User: The target is a 4-phosphopantetheinyl transferase family protein from Pedobacter.

Target sequence: MLGNDIVDLDKANTESDWKRKGYLDKLFSSQEQQEILNSSNPERMVWLFWSIKEAAYKIVNRETQERFYSPRKFNVTSIGNNGIVTFEGKTFYTKSEIKDNLIHTIAAAKAESLNHIQTSFLTNTSDYLSHFNSKSEHYTLEKDANGIPNLVDKINGESHFASISHHGRYLAVVYGVSL

Starting minibinder: SIKKLVKKIKGDIDEEKLEKIIYQLIYGFEEEVEKALKIVEKTFSKKRQKELFKELLDFMEENRNKKGDDGVDPIDFKYLTRYIAPLLGIDIPQ

The predicted pose of the binder on its target:
């Protein structure tokens, strides 16, 4: 089980007023808000915590086949390369890549799985699925009836977990064929 | 504006009540949205509920990334599309 979230920070800063009254309360616990506001870069921390929660949500969405929006029920307790987030007594493990204009967070149900998750960065266009599939000799990226992605082996039909995230200029596909 | 949206879809509910419901659907927390959705379900037929949600989605798309009182933040848009749309049986892109 895996998930991801990508954030274009330039796009996020033009689309969102994270300082709006009630914004942080809608998304974050009091403890998470203190960590955000006490950091050297609160705006980047908002999107880092957001990306961790969204990456873990995709695992829960796949497990339950339910769409929901409960960001405060995802509790971020550690960030960075050894990130930890909890939801309803379950623990998820995250790794975040942080650059000047980009945050990309991957999530897994097992800590050891993080090192086996592969990432493909693509241009964020409407034909990204066809583009990915045209470049892959062995796999087809598909979505099920609920819009949940899988990577299917063209030869043996074996299905592997995949996750897709896009924002602004960026699109990322993550998958674990060796999991 | 939200008041213009209310006039488009009011049906048999008074405009002030409908304005509160729409505000809660756009900006509310989970509990507020659940209460608003129950009132919508009670007030409107399934057909009218789909029409209401379509108009609400159009309003939110028109006001995406705008700052100010009528602005719609990406987090508010995600809540609407991820939480509300499936409850009404409306097909949405991921």
């Amino acid at each position: 089980m895996l998930g991801n979230d990508i954030v274009d920070l330039d796009k996020a800063n033009t689309e969102s007023d994270w300082k709006r009254k009630g914004y942080l309360d809608k998304l974050f616990s009091s403890q998470e808000q203190q960590e955000i506001l006490n950091s050297s870069n609160p705006e980047r921390m908002v999107w880092l915590f957001w990306s961790i929660k969204e990456a873990a949500y995709k695992i829960v969405n796949r497990e339950t086949q339910e769409r929901f929006y409960s960001p405060r029920k995802f509790n971020v307790t550690s960030i960075g390369n050894n990130g930890i987030v909890t939801f309803e007594g379950k623990t998820f493990y995250t790794k975040s890549e942080i650059k000047d204009n980009l945050i990309h967070t991957i999530a897994a149900a097992k800590a050891e799985s993080l090192n086996h998750i592969q990432t493909s960065f693509l241009t964020n266009t409407s034909d990204y699925l066809s583009h990915f599939n045209s470049k892959s000799e062995h796999y087809t990226l598909e979505k099920d009836a609920n819009g949940i992605p899988n990577l299917v082996d063209k030869i043996n039909g074996e299905s592997h977990f995949a996750s897709i995230s896009h924002h602004g200029r960026y699109l990322a596909v993550v998958y674990g064929v060796s999991l | 504006s939200i008041k213009k949206l209310v006039k488009k879809i009011k049906g048999d509910i008074d405009e002030e009540k409908l304005e509160k419901i729409i505000y809660q659907l756009i900006y509310g927390f989970e509990e507020e949205v659940e209460k608003a959705l129950k009132i919508v379900e009670k007030t409107f037929s399934k057909k009218r509920q789909k029409e209401l949600f379509k108009e609400l989605l159009d309003f939110m798309e028109e006001n995406r990334n705008k700052k100010g009182d009528d602005g719609v933040d990406p987090i508010d848009f995600k809540y609407l599309t991820r939480y509300i749309a499936p409850l009404l049986g409306i097909d949405i892109p991921q």

Reply: All structures here are computed models, and the binding outcomes are predictions drawn from them, not measurements.

User: What is the predicted effect of changing binder asparagine 65 to glycine and isoleucine 75 to threonine?

Reply: Positive, so this variant becomes the working design. In a binder helix, Ile75 lies against target Tyr23, Leu27 and Trp50; the smaller Thr75 trades Tyr23 for Trp47. Loop residue Gly65 only grazes target Glu15, where asparagine rested, but binder Arg64 now meets Glu15 and binder Lys67 hydrogen-bonds to the target's Ser16 backbone. Either substitution could be responsible.

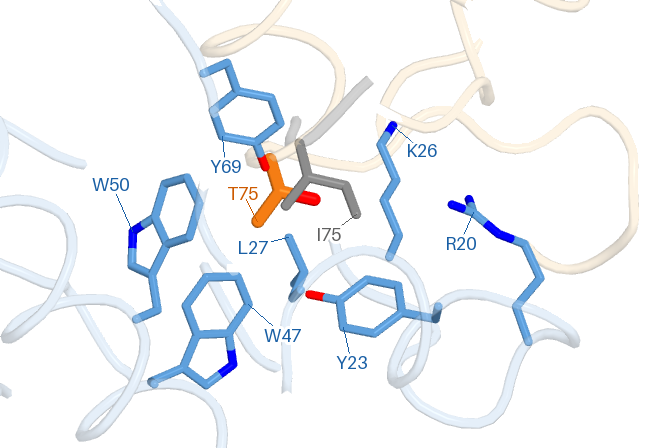
Isoleucine 75 to threonine, with the old side chain gray, the new one orange, and target residues including Tyr23, Leu27, Trp47 and Trp50 blue. These views use one predicted model apiece and draw its polar contacts as dashes; the text follows the consensus of the predictions, so the two can differ.

User: Would a variant with glycine 71 to serine and threonine 75 to isoleucine outcompete the working design?

Reply: No, it is predicted to lose. The binder's loop gives up the backbone hydrogen bond from Gly71 to target Arg20, and Ile75 shifts from target Trp47 back to Tyr23. Binder Glu30 also loses its polar links to target Ser70 and Lys73.

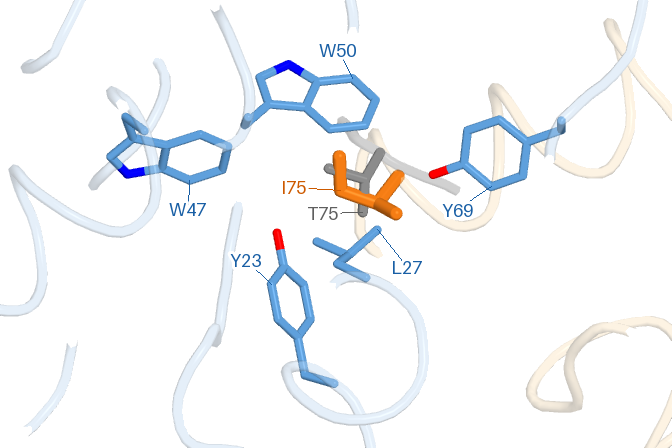
Threonine 75 to isoleucine beside target Tyr23, Leu27, Trp47 and Trp50.

User: In which direction do glutamate 30 to lysine and arginine 82 to glutamine push binding?

Reply: Sharply downward, in the prediction. Binder Glu30 ordinarily forms a salt bridge with target Lys73, and binder Arg82 with target Glu54. Disrupting both pairs is a plausible cause, but the variant has no reliable modelled placement.

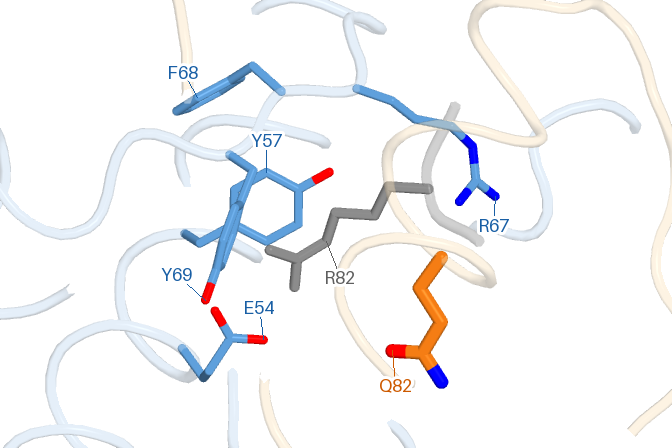
Arginine 82 to glutamine, overlaid on the earlier pose, near target Glu54 and Tyr57.

User: Briefly, what is expected from glycine 28 to aspartate and arginine 82 to glutamate?

Reply: They are expected to diminish binding greatly. Binder Gly28 only brushes target Lys26, whereas Arg82 pairs with target Glu54 and rests on Tyr57. Glutamate might repel Glu54, though the new contacts are too uncertain to describe.

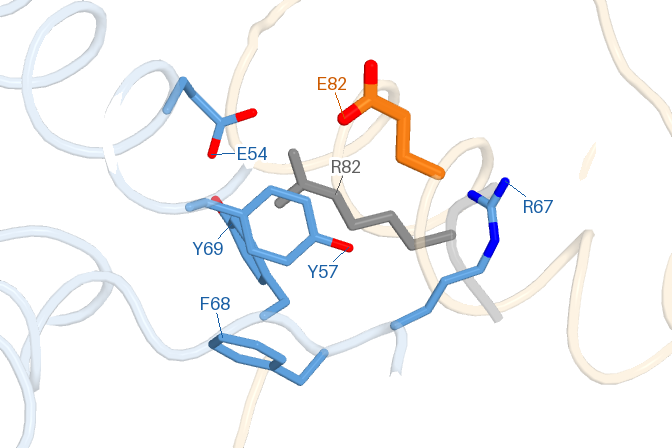
Arginine 82 to glutamate, overlaid on the earlier pose, near target Glu54 and Tyr57.

User: What is the effect of threonine 75 to phenylalanine with arginine 82 to glutamate?

Reply: Strongly negative, by prediction, with no dependable pose. The bridge to target Glu54 is presumably lost again, and phenylalanine may crowd threonine's place among target Leu27, Trp47 and Trp50.

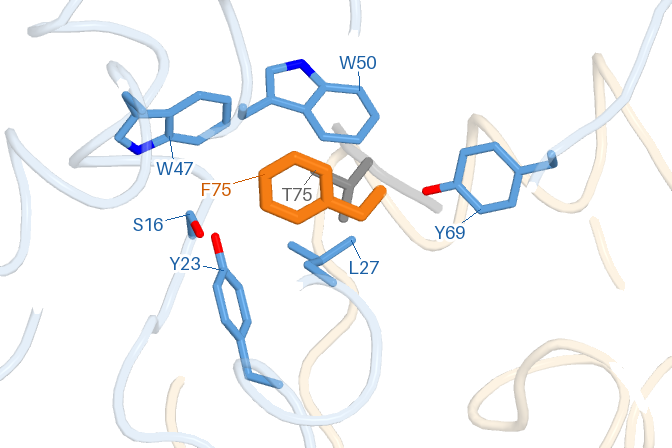
Threonine 75 to phenylalanine among target Tyr23, Leu27, Trp47 and Trp50.

User: Would a variant with arginine 64 to tryptophan, glycine 71 to aspartate and threonine 75 to histidine beat the working design?

Reply: No, the models suggest it would lose. Binder Trp64 replaces a salt bridge to target Glu15 with a hydrogen bond. Asp71 gains a bridge to target Arg20, and His75 a hydrogen bond to target Tyr23, but binder Glu30 loses its bridge to target Lys73. The losses may outweigh the gains.

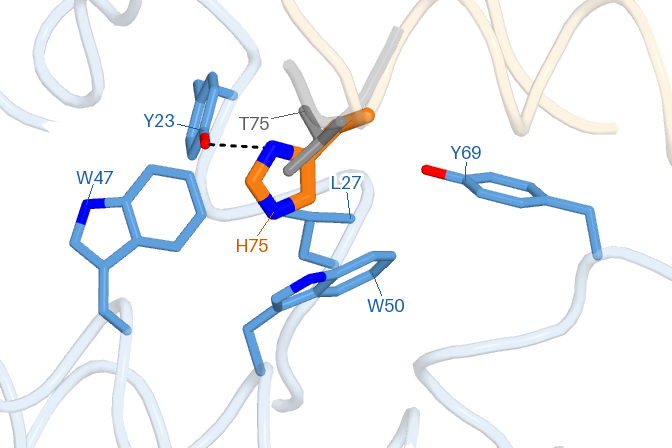
Threonine 75 to histidine among target Tyr23, Leu27, Trp47 and Trp50.

User: Which way do valine 33 to alanine and tyrosine 79 to leucine push binding?

Reply: Upward, as modelled, and both join the working design. Binder Tyr79 lies against target Lys26 and Tyr69, while leucine nestles against Trp50, Tyr69 and Pro71, a nonpolar patch that plausibly suits it. Binder Ala33 just skims Tyr69, where valine had no lasting contact. Binder Thr75 also gains a hydrogen bond to target Tyr23, and binder Lys78 a salt bridge to target Asp5.

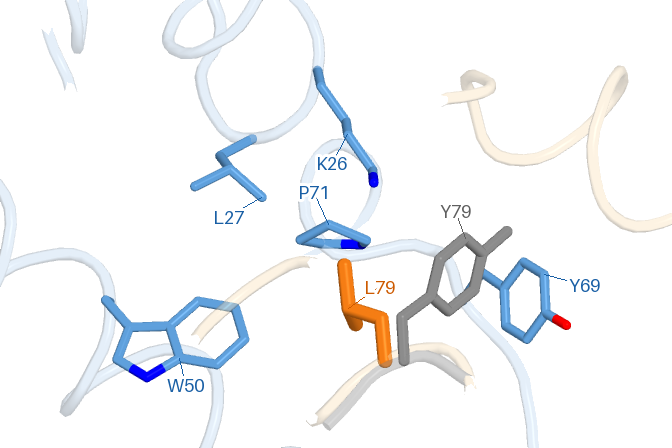
Tyrosine 79 to leucine near target Lys26, Trp50, Tyr69 and Pro71.

User: In short, what should aspartate 73 to lysine and aspartate 91 to methionine do?

Reply: They are expected to weaken binding severely, and no trustworthy pose emerges. Binder Asp73 hydrogen-bonds to target Ser16, Tyr23 and the Asp17 backbone, and lysine's side chain cannot accept such bonds. Binder Asp91 hardly reaches target Lys143, making position 73 the likelier cause.

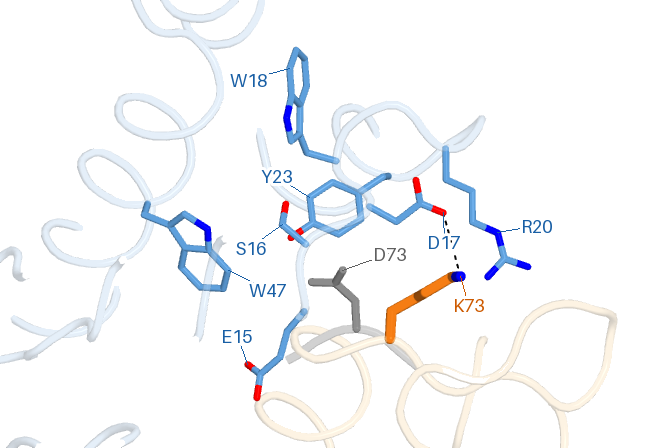
Aspartate 73 to lysine near target Ser16, Asp17, Arg20 and Tyr23.

User: What is the effect of alanine 33 to leucine with threonine 75 to isoleucine?

Reply: Strongly negative, in the prediction. Leu33 makes fuller contact with target Tyr69. Ile75 keeps threonine's nonpolar neighbors but lacks the hydroxyl that bonds to target Tyr23. Binder Pro74 also loses contact with target Ser16 and Trp47, and binder Arg64 its bridge to target Glu15, so added bulk may unsettle the fit.

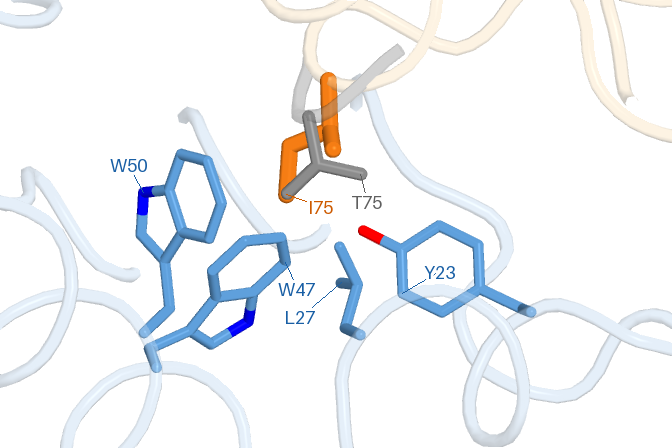
Threonine 75 to isoleucine beside target Tyr23, Leu27, Trp47 and Trp50.

User: Would a variant with lysine 78 to methionine, arginine 82 to proline and tyrosine 83 to methionine outcompete the working design?

Reply: No, it is predicted to lose badly. Met78 touches target Trp50 and Tyr69 but forfeits lysine's bridges to Asp5 and Glu54. Pro82 loses target Glu54 and Tyr57 and may distort the binder's helix. Met83 drops tyrosine's faint contact with target Arg67 and Tyr69.

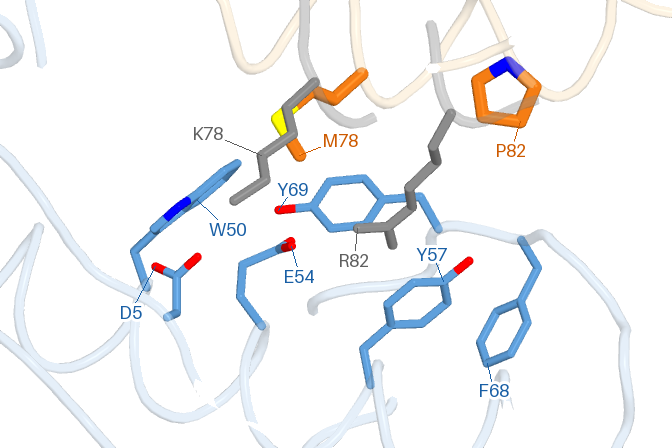
Lysine 78 to methionine and arginine 82 to proline near target Asp5, Trp50, Glu54 and Tyr57.

User: In which direction do alanine 33 to arginine, leucine 80 to methionine and arginine 82 to glutamine push binding?

Reply: Steeply downward, by prediction, leaving the binder's placement uncertain. Binder Ala33 and Leu80 have little or no target contact to lose, so suspicion falls on removing the charge that pairs with target Glu54, though that substitution is not isolated.

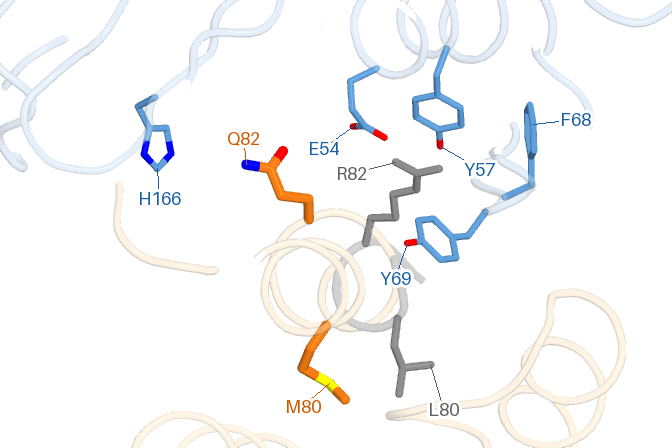
Arginine 82 to glutamine and leucine 80 to methionine, with target Glu54, Tyr57, Phe68 and Tyr69.

User: Briefly, what is expected from glutamate 30 to tryptophan, leucine 80 to isoleucine and glutamine 94 to serine?

Reply: They are expected to diminish binding. Trp30 keeps glutamate's contacts with target Tyr69 and Ser70 and adds Phe68 and Pro71. Ile80 newly reaches target Phe68, and Ser94 trades several glancing contacts for a firmer one with target Ser165. These contacts do not explain the decline.

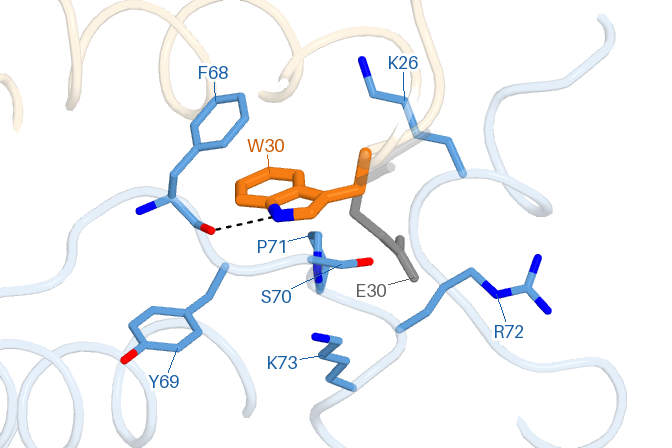
Glutamate 30 to tryptophan beside target Phe68, Tyr69, Ser70 and Pro71.

User: What is the predicted effect of threonine 75 to phenylalanine and leucine 79 to tyrosine?

Reply: Negative. Phe75 occupies threonine's site and gains a backbone hydrogen bond to target Tyr69, but loses the bond to Tyr23. Binder Tyr79 keeps target Tyr69 while giving up Trp50 and Pro71. Aromatic rings may be too bulky for this stretch of helix.

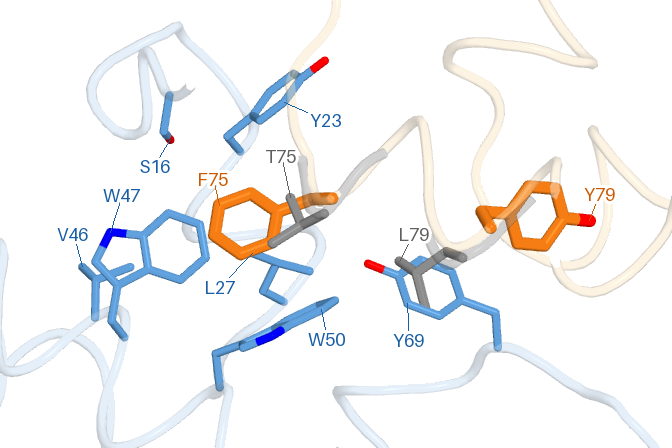
Threonine 75 to phenylalanine and leucine 79 to tyrosine near target Tyr23, Trp47, Trp50 and Tyr69.

User: Would a variant with aspartate 73 to lysine and tyrosine 83 to serine beat the working design?

Reply: No, it is predicted to fall far behind. Binder Lys73 loses aspartate's hydrogen bonds and puts a positive charge close to target Arg20, probably causing repulsion. Ser83, like the tyrosine before it, only grazes the target.

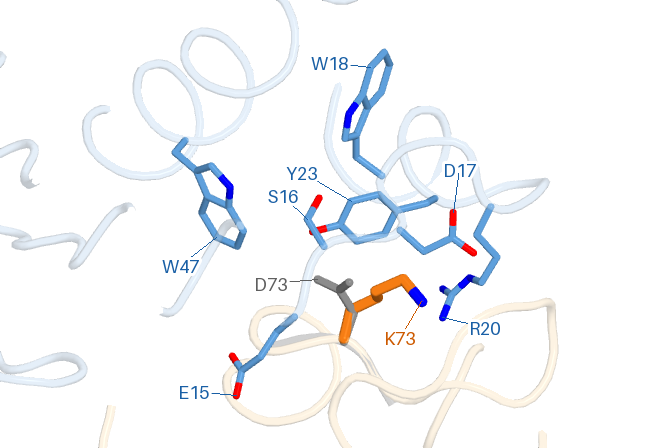
Aspartate 73 to lysine beside target Ser16, Asp17, Arg20 and Tyr23.

User: Which way do arginine 64 to lysine, aspartate 76 to glutamate and phenylalanine 77 to isoleucine push binding?

Reply: Upward, as modelled, and all three enter the working design. Lys64 keeps the salt bridge to target Glu15 and also lies against it. Glu76 retains the bridges to target Arg20 and Lys26 and reaches Tyr23, perhaps through its extra length. Binder position 77 has no lasting target contact either way, while binder Gly65 gains a backbone hydrogen bond with Glu15. No single substitution can take the credit.

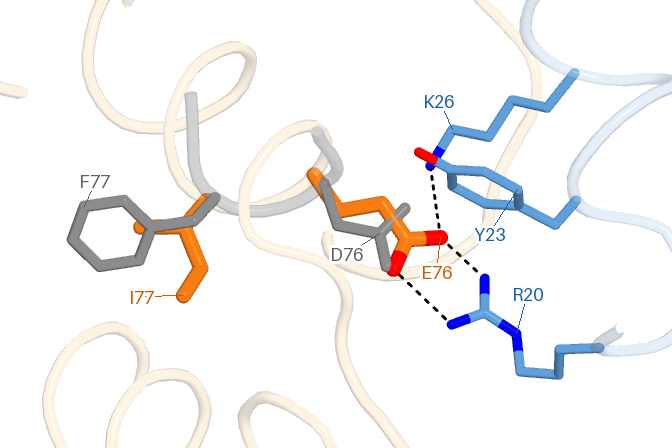
Aspartate 76 to glutamate and phenylalanine 77 to isoleucine, with target Arg20, Tyr23 and Lys26.

User: Which design is best overall, and what does this target want?

Reply: The best is the working design, predicted to bind far better than the start, with Ala33, Lys64, Gly65, Thr75, Glu76, Ile77 and Leu79: SIKKLVKKIKGDIDEEKLEKIIYQLIYGFEEEAEKALKIVEKTFSKKRQKELFKELLDFMEENKGKKGDDGVDPTEIKLLTRYIAPLLGIDIPQ

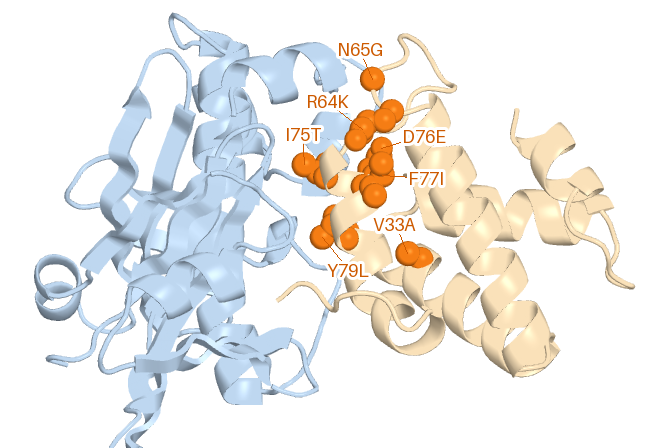
The final complex, with the target pale blue, the binder pale orange and side chains that differ from the start as orange spheres.

The predictions favor an interface carried by binder positions 73 to 82. They prefer small, polar threonine at 75, beside target Tyr23, Leu27, Trp47 and Trp50, and aliphatic leucine at 79, against target Trp50, Tyr69 and Pro71. Around these, they favor hydrogen-bonding aspartate at 73, an acid at 76 facing target Arg20 and Lys26, and positive side chains at 78 and 82 facing target Glu54. Farther out, a positive residue at 64 pairs with target Glu15, and glutamate at 30 with target Ser70 and Lys73.

The predictions disfavor variants that replace binder Arg82, put lysine at 73 or enlarge position 75, even when new contacts appear. Because the substitutions come in combinations, each of these preferences remains an inference.